Mutations in a minibinder against a four-helix bundle copper-binding protein

The target was the four-helix bundle copper-binding protein from Alkalibacterium, possibly a single domain of it.

Target sequence: MTAKAEKLMDAVYACVGACNHCYEACLQEEAIDMLRACIRSNKDCADICTNVLAYKGREEFLDYDLVKLCENSCQACAKDCEEHEDMEHCQKCAKACNDCAEACHDYINA

Starting binder sequence: SDDNDELVKRLIRKALKKLSKEEQLEFLREWIDALDDDGIDEEALEALREAYEKKLGKEAAIKAFVLARIFKGDEAKRIAEELIEELEQ

Folding the sequences together gives this model.
């Protein structure tokens, strides 16, 4: 596994965990109506990142279009989560998503 | 969004590339049928992925399944219909 592939897979792995955690934490909040965009984005981003992870160890078959879709989804998720400054799980998820989007970008352009 | 439409179409085209034209049309129509229920029929989408995994291979089936989960309802239906039109020309 190349250094750029390792960086991508590490960031994607962390993003799946953060998005899944944030998704579950958001569903437990009483103000769930305010969190609908974040909940949707967490689910979508986790799904896409999970599909990128399926290529760990077989990165020569990883489609750059899938990585670009992952980048776009992580950026959207980070934006949605950043709006909830009072919720630690959202801010942690936003950071993981921003790191993942950067790793996706670097992978495509390396 | 419009930014993702062409990415999604390219991913679907690549995923279905090794199927015959008839098999590609069958997949797209089955995907549209899975989207016709009230709300999102997750069980129908998973059944579609499993049915086609053997034909498409794991790699291609995962790509198609990701698209089916992300683009739901009217957007997914529109994209599938556009791909059908491309195949039938």

Plausible as they may be, the structures and binding effects described here were all predicted, and none was measured.

1. Applied to the starting design, Leu7Val, Arg10Val, Glu42Ser and Lys58Gln together disfavored predicted binding. In the binder's first helix, Leu7 had rested against the target's Asp65 and Lys68, and Arg10 had formed a salt bridge with Asp65. Binder positions 42 and 58 had no consistent contact. The variant could not be placed reliably on the target. Shortening the leucine and removing the charge were plausible causes, though neither was tested alone.

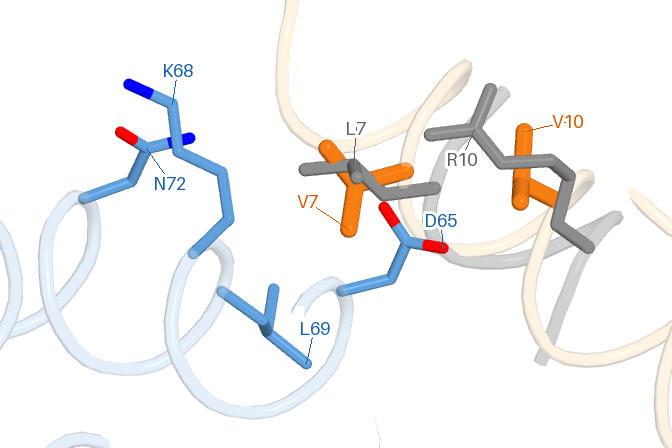
Leu7Val and Arg10Val near the target's Asp65, Lys68, Leu69 and Asn72, with old side chains in gray, new ones in orange and target residues in blue. The close-ups each come from a single predicted structure, whose polar contacts are dashed; the description keeps to bonds found in a majority of the models.

2. The predicted effect of Lys63Arg on binding was about neutral. Lys63, in the binder's fourth helix, had lain against the target's Tyr55, whereas arginine only grazed Tyr55 and Phe61. The salt bridge from the binder's Arg69 to the target's Asp47 also disappeared. Keeping a long, positive side chain may have been enough here, and the starting design was retained.

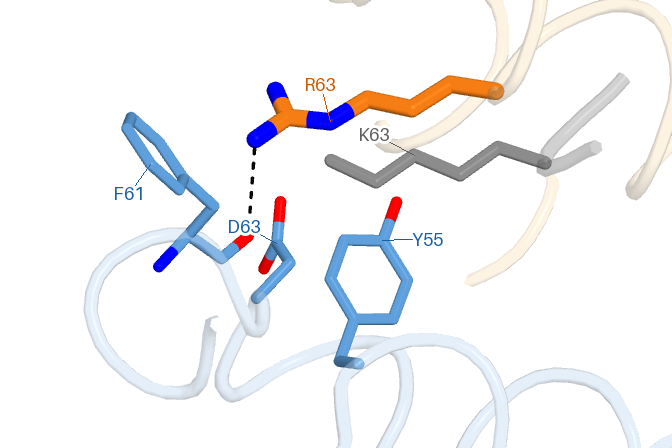
Lys63Arg beside the target's Tyr55, Phe61 and Asp63.

3. In the Leu11Phe variant, predicted recognition of the target was poorer than in the starting design. Leu11, in the first helix, had nestled against the target's Asp63, Asp65 and Leu66, and with phenylalanine no dependable binding arrangement emerged. Both side chains are hydrophobic, so this single mutation suggested that size and shape mattered, with a rigid ring fitting less well than leucine.

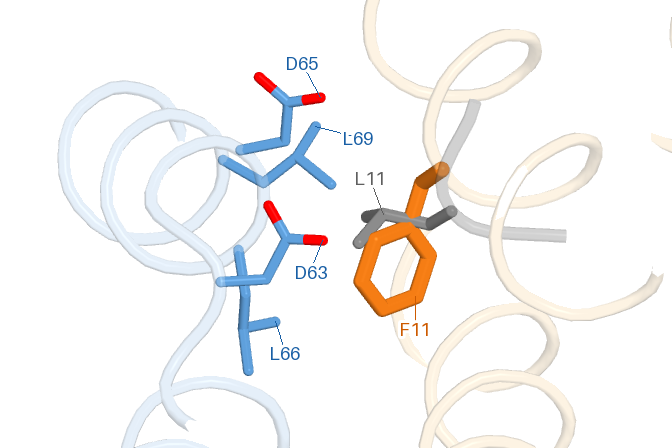
Leu11Phe with the target's Asp63, Asp65, Leu66 and Leu69.

4. Applied to the starting design, Arg69Asp was roughly binding-neutral in the prediction. Arg69, in the fourth helix, had paired with the target's Asp47 while sitting near the like charge of its Lys43. Aspartate gave up the salt bridge and put a negative charge near Asp47. With acidic and basic target residues so close together, either charge probably met a mixture of attraction and repulsion. The mutation was not kept.

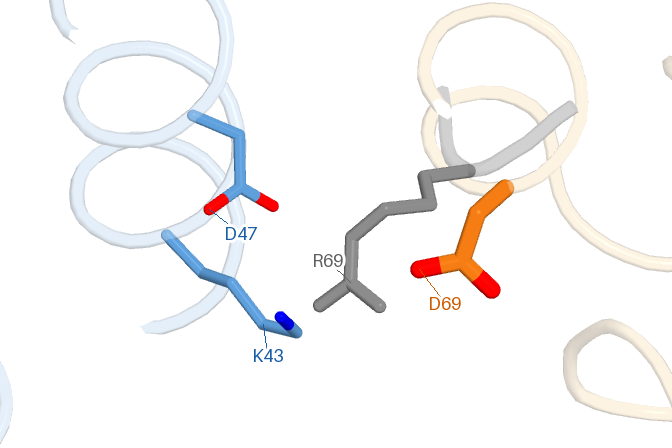
Arg69Asp near the target's Lys43 and Asp47.

5. The computed effect of Glu42Asp on binding was essentially neutral. Neither side chain at this position in the binder's third helix made lasting contact with the target. Shortening it while preserving its charge apparently left the interface little to respond to, and the starting design stood.

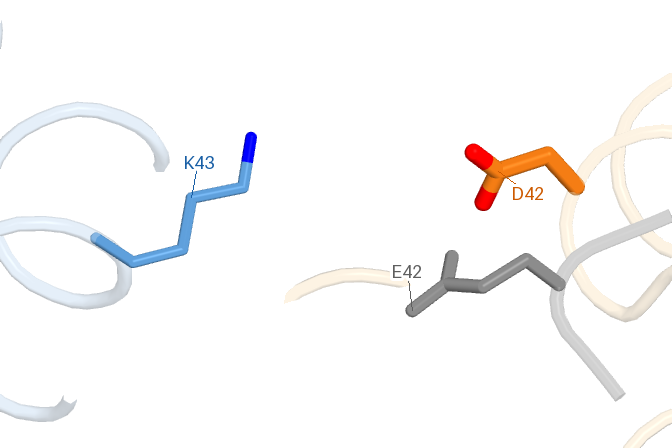
Glu42Asp and the target's Lys43.

6. In the variant with Asn4Gly, Arg10Gly, Leu11Ile and Glu59Ile, predicted recognition was far poorer than in the starting design. The binder's Asn4 had hydrogen-bonded to the target's Asn72, Arg10 had paired with Asp65, Leu11 had lain against Asp63, Asp65 and Leu66, and Glu59 had contacted Tyr55. The variant's position on the target was uncertain. The glycines removed interacting side chains and may have loosened the first helix, but blame could not be assigned to any one mutation.

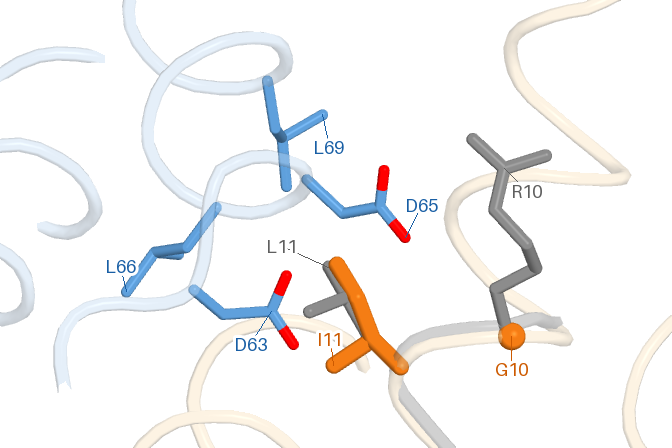
Leu11Ile and Arg10Gly, overlaid on the earlier design's pose, with the target's Asp63, Asp65, Leu66 and Leu69.

7. Applied together to the starting design, Leu7His, Leu11Lys, Lys14Arg and Ile70Glu strongly disfavored predicted binding. The binder's leucines had covered the surface around the target's Asp65, its Lys14 had formed salt bridges with Asp63 and Asp65, and its Ile70 had met the target's Ile48. No trustworthy complex resulted. Arginine preserved the charge at position 14, so putting polar or charged groups in place of hydrophobic ones was the likelier, though unproven, cause.

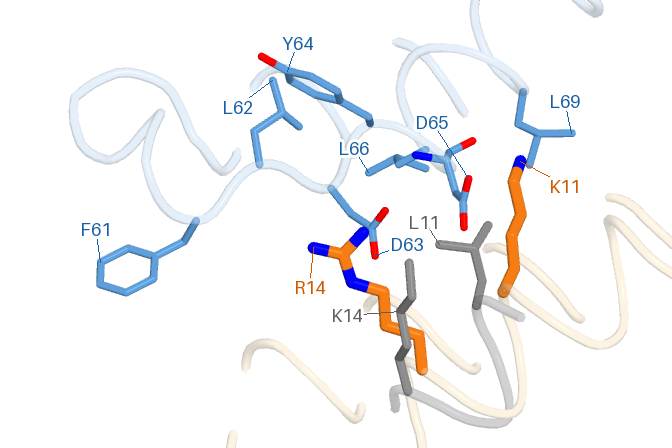
Lys14Arg and Leu11Lys, superimposed on the earlier design's pose, near the target's Phe61, Asp63, Asp65 and Leu66.

8. The combined effect of Asp3Glu, Lys55Arg, Ile62Lys and Phe65Tyr on predicted binding was positive, and this variant became the best design so far. The binder's Asp3 had lacked a stable contact, whereas the longer Glu3 hydrogen-bonded to the target's Asn72. Binder positions 55 and 65 stayed uninvolved, position 62 lost a faint contact with the target's Asn51, and the binder's Arg69 lost its salt bridge to Asp47. The new hydrogen bond offered an explanation, but its contribution was not isolated. All four mutations were carried forward.

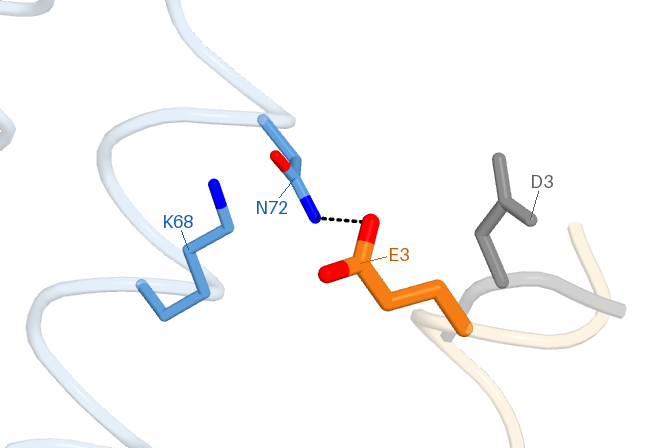
Asp3Glu beside the target's Lys68 and Asn72.

9. In the Leu7Phe and Lys72Arg variant, predicted recognition was much poorer than in the best design so far. The binder's Leu7 had fitted against the target's Asp65, Lys68 and Leu69, while its Lys72, in a loop, had only brushed the target's Lys43. The variant had no well-defined placement. An aromatic ring crowding the leucine's site seemed a likelier cause than the conservative loop substitution, although the two were not separated.

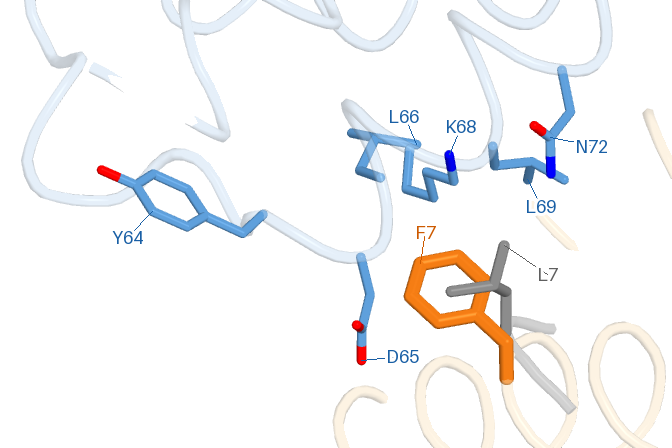
Leu7Phe, overlaid on the earlier design's pose, among the target's Asp65, Lys68, Leu69 and Asn72.

10. Applied to the best design so far, Asn4Thr with Leu7Gln heavily disfavored predicted binding. The binder's Asn4 had rested on the target's Leu69 and hydrogen-bonded to Asn72, next to Leu7's contacts with Asp65, Lys68 and Leu69. The modelled complex became unreliable. Threonine may have been too short to keep the hydrogen bond, and glutamine too polar to replace leucine, so either could have been responsible.

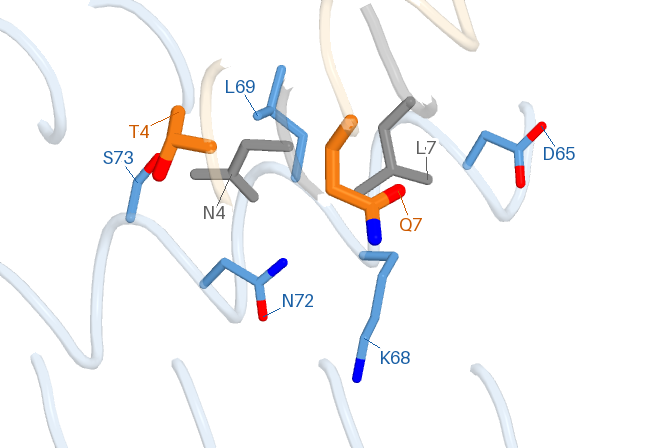
Leu7Gln and Asn4Thr near the target's Asp65, Lys68, Leu69 and Asn72.

11. The effect of Phe71Lys on predicted binding was close to neutral. Phe71, in a binder loop, had leaned on the target's Leu69. Lysine made no regular contact, while the binder's Lys14 gained packing against the target's Asp63. The aromatic contact appeared dispensable, or its loss was offset, and the mutation was not adopted.

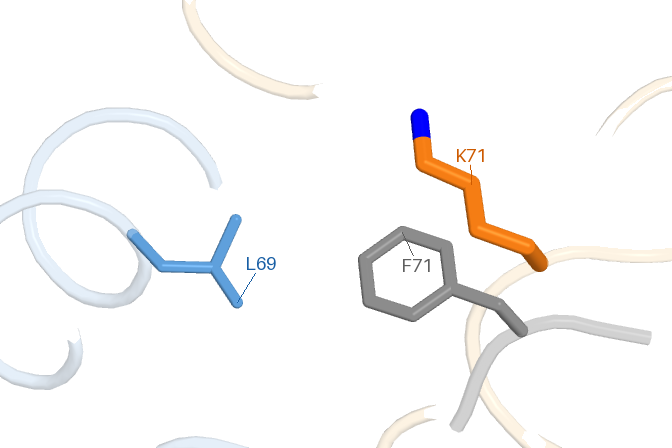
Phe71Lys and the target's Leu69.

12. In the Ile70Met variant, predicted recognition was improved over the best design so far, and the mutation was carried forward. Both side chains at this fourth-helix position lay against the target's Ile48, so no new partner explained the gain. Methionine is longer, unbranched and more flexible, and may have settled more closely onto the same hydrophobic patch.

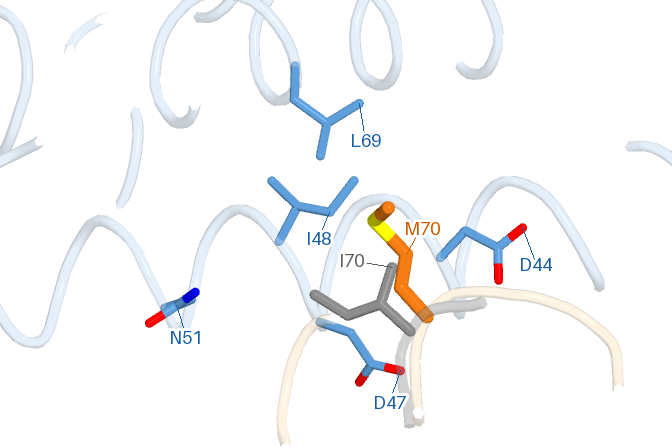
Ile70Met with the target's Asp47, Ile48, Asn51 and Leu69.

13. Applied to the best design so far, Glu3Trp and Leu11Gln sharply disfavored predicted binding. In that design the binder's Glu3 had only skimmed the target's Lys68 and Asn72, while Leu11 still sat against Asp63, Asp65 and Leu66. The variant found no convincing position. A polar amide at position 11 plausibly spoiled the packing against the target's Leu66, though the bulky tryptophan could also have interfered.

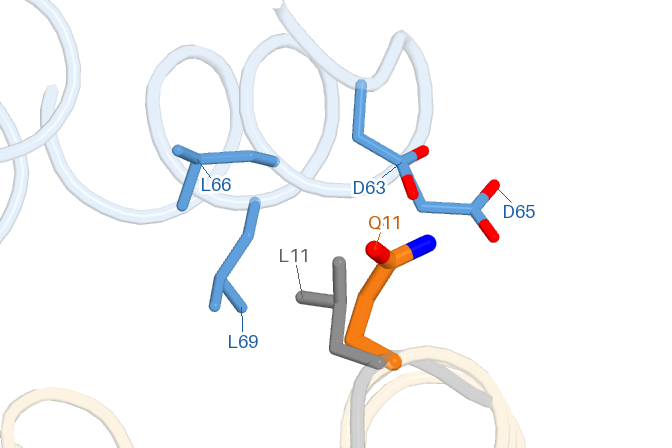
Leu11Gln, superimposed on the earlier design's pose, with the target's Asp63, Asp65, Leu66 and Leu69.

14. The predicted effect of Ala44Lys on binding was about neutral. Neither alanine nor lysine at this site in the binder's third helix engaged the target consistently. The added charge was presumably too distant to matter, and Ala44 was retained.

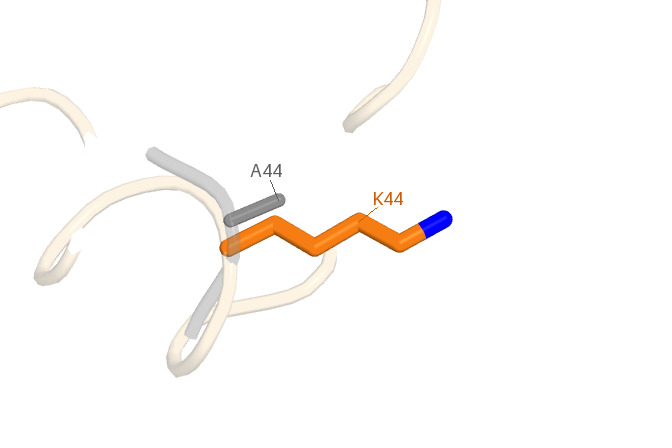
Ala44Lys, with no target residue near enough to be drawn.

15. In the variant combining Asn4Ile, Leu11Ala, Lys14Asp and Lys62Arg, predicted recognition was far poorer than in the best design so far. Binder position 62 had been out of steady contact, but Asn4, Leu11 and Lys14 had all engaged the target, and the variant's placement was now unresolved. Isoleucine could not supply a side-chain hydrogen bond to the target's Asn72, alanine offered little to its Leu66, and aspartate would be expected to repel Asp63 and Asp65. Any of these could have contributed.

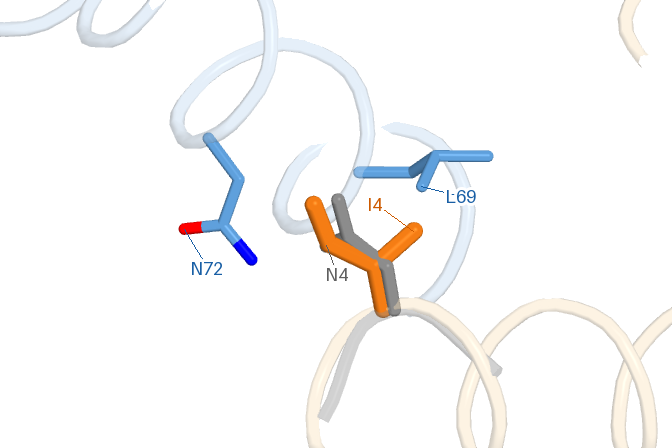
Asn4Ile, overlaid on the earlier design's pose, near the target's Leu69 and Asn72.

16. Applied to the best design so far, Val66Leu with Glu75Trp favored predicted binding, and both were kept. Val66, in the fourth helix, had contacted the target's Asn51. Leucine extended to Ala54 and Tyr55 and made a backbone hydrogen bond to Asn51. Nearby, the binder's Glu59 gained contact with the target's Phe61, Lys62 met Arg58, and Lys63 hydrogen-bonded to the backbone of Phe61. Position 75, in the fifth helix, had no steady contact before or after, which suggested that the larger leucine had helped seat the fourth helix.

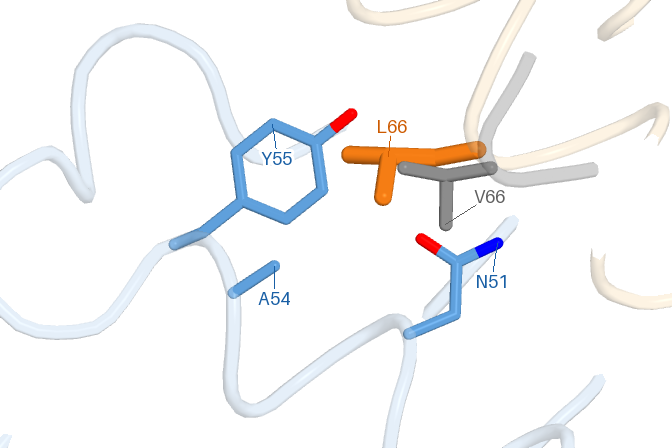
Val66Leu, with the old binder laid onto the new pose, beside the target's Asn51, Ala54 and Tyr55.

17. The effect of Asn4His on predicted binding was strongly negative. Histidine preserved the contact with the target's Leu69 but lost the hydrogen bond to Asn72. The binder's Glu3 also lost its hydrogen bond to Asn72, and its Leu66 no longer met the target's Ala54. This single mutation suggested that asparagine's compact amide helped position the binder in a way that a larger ring could not. Asn4 stayed.

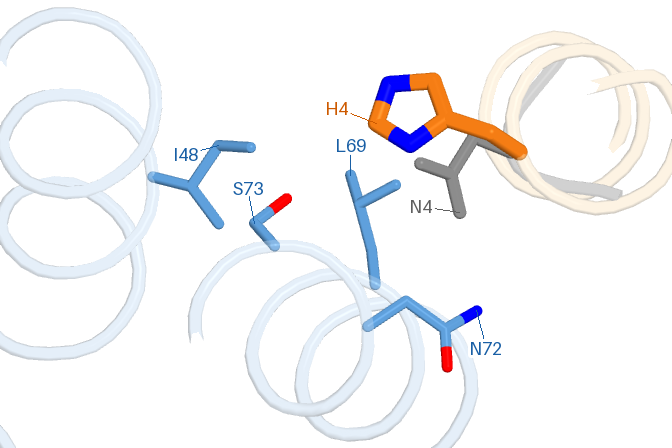
Asn4His with the target's Ile48, Leu69, Asn72 and Ser73.

18. In the Leu66Val variant, predicted recognition was much poorer than in the best design so far. Valine made only marginal contact with the target's Asn51, losing the backbone hydrogen bond and the reach to Ala54 and Tyr55. The binder's Glu59 also parted from the target's Phe61, and Lys62 from Arg58. Because Trp75 remained in place, this reversal isolated the value of leucine and supported it as the main source of the gain in variant 16.

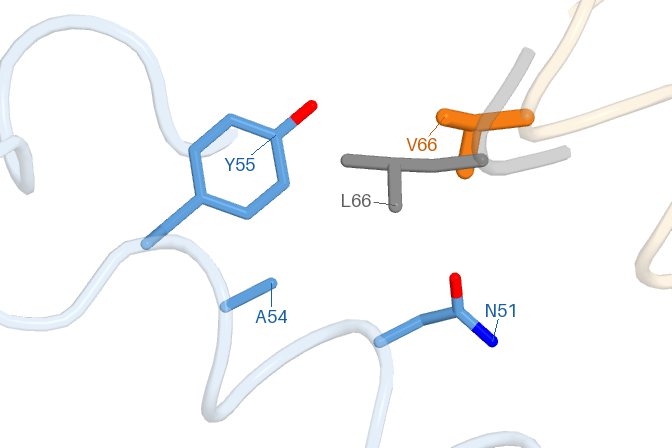
Leu66Val beside the target's Asn51, Ala54 and Tyr55.

Variant 16 was the best design overall, with a confidently modelled interface and far better predicted binding than the start. It carried Asp3Glu, Lys55Arg, Ile62Lys, Phe65Tyr, Val66Leu, Ile70Met and Glu75Trp.

Final binder sequence: SDENDELVKRLIRKALKKLSKEEQLEFLREWIDALDDDGIDEEALEALREAYEKRLGKEAAKKAYLLARMFKGDWAKRIAEELIEELEQ

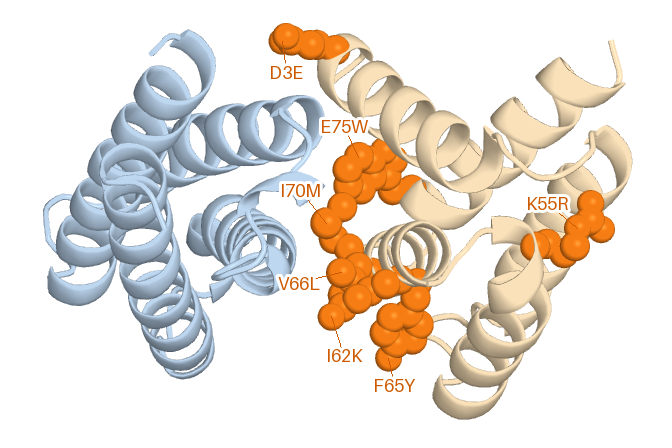
The whole final complex, with the target in pale blue, the binder in pale orange and the side chains that differ from the start as orange spheres.

The predictions favored a binder that held this target mainly through its first and fourth helices. On the first, they favored asparagine at position 4, hydrogen-bonded to the target's Asn72, with Glu3 alongside. Leucines at 7 and 11 covered the stretch from the target's Asp63 to Leu69, and positive side chains at 10 and 14 paired with its acidic Asp65 and Asp63. Only positions 4 and 11 were tested singly in this helix, so the case for the others rested on contacts and combined mutations.

On the fourth helix, the predictions favored hydrophobic side chains with reach. The binder's Leu66 spanned the target's Asn51, Ala54 and Tyr55, and Met70 ended up against the target's Asp47, Ile48, Asn51 and Leu66. Binder residues Glu59, Lys62 and Lys63 extended the interface toward the target's Arg58 and Phe61. The substitutions tried singly at binder positions 42, 44, 63, 69 and 71 made little predicted difference.

The clearest things to avoid, according to the predictions, were histidine at binder position 4, phenylalanine at 11 and valine at 66. Combinations that replaced either first-helix leucine, whether with a smaller, bulkier or more polar side chain, were also disfavored, as were those that removed the positive charges facing the target's Asp63 and Asp65.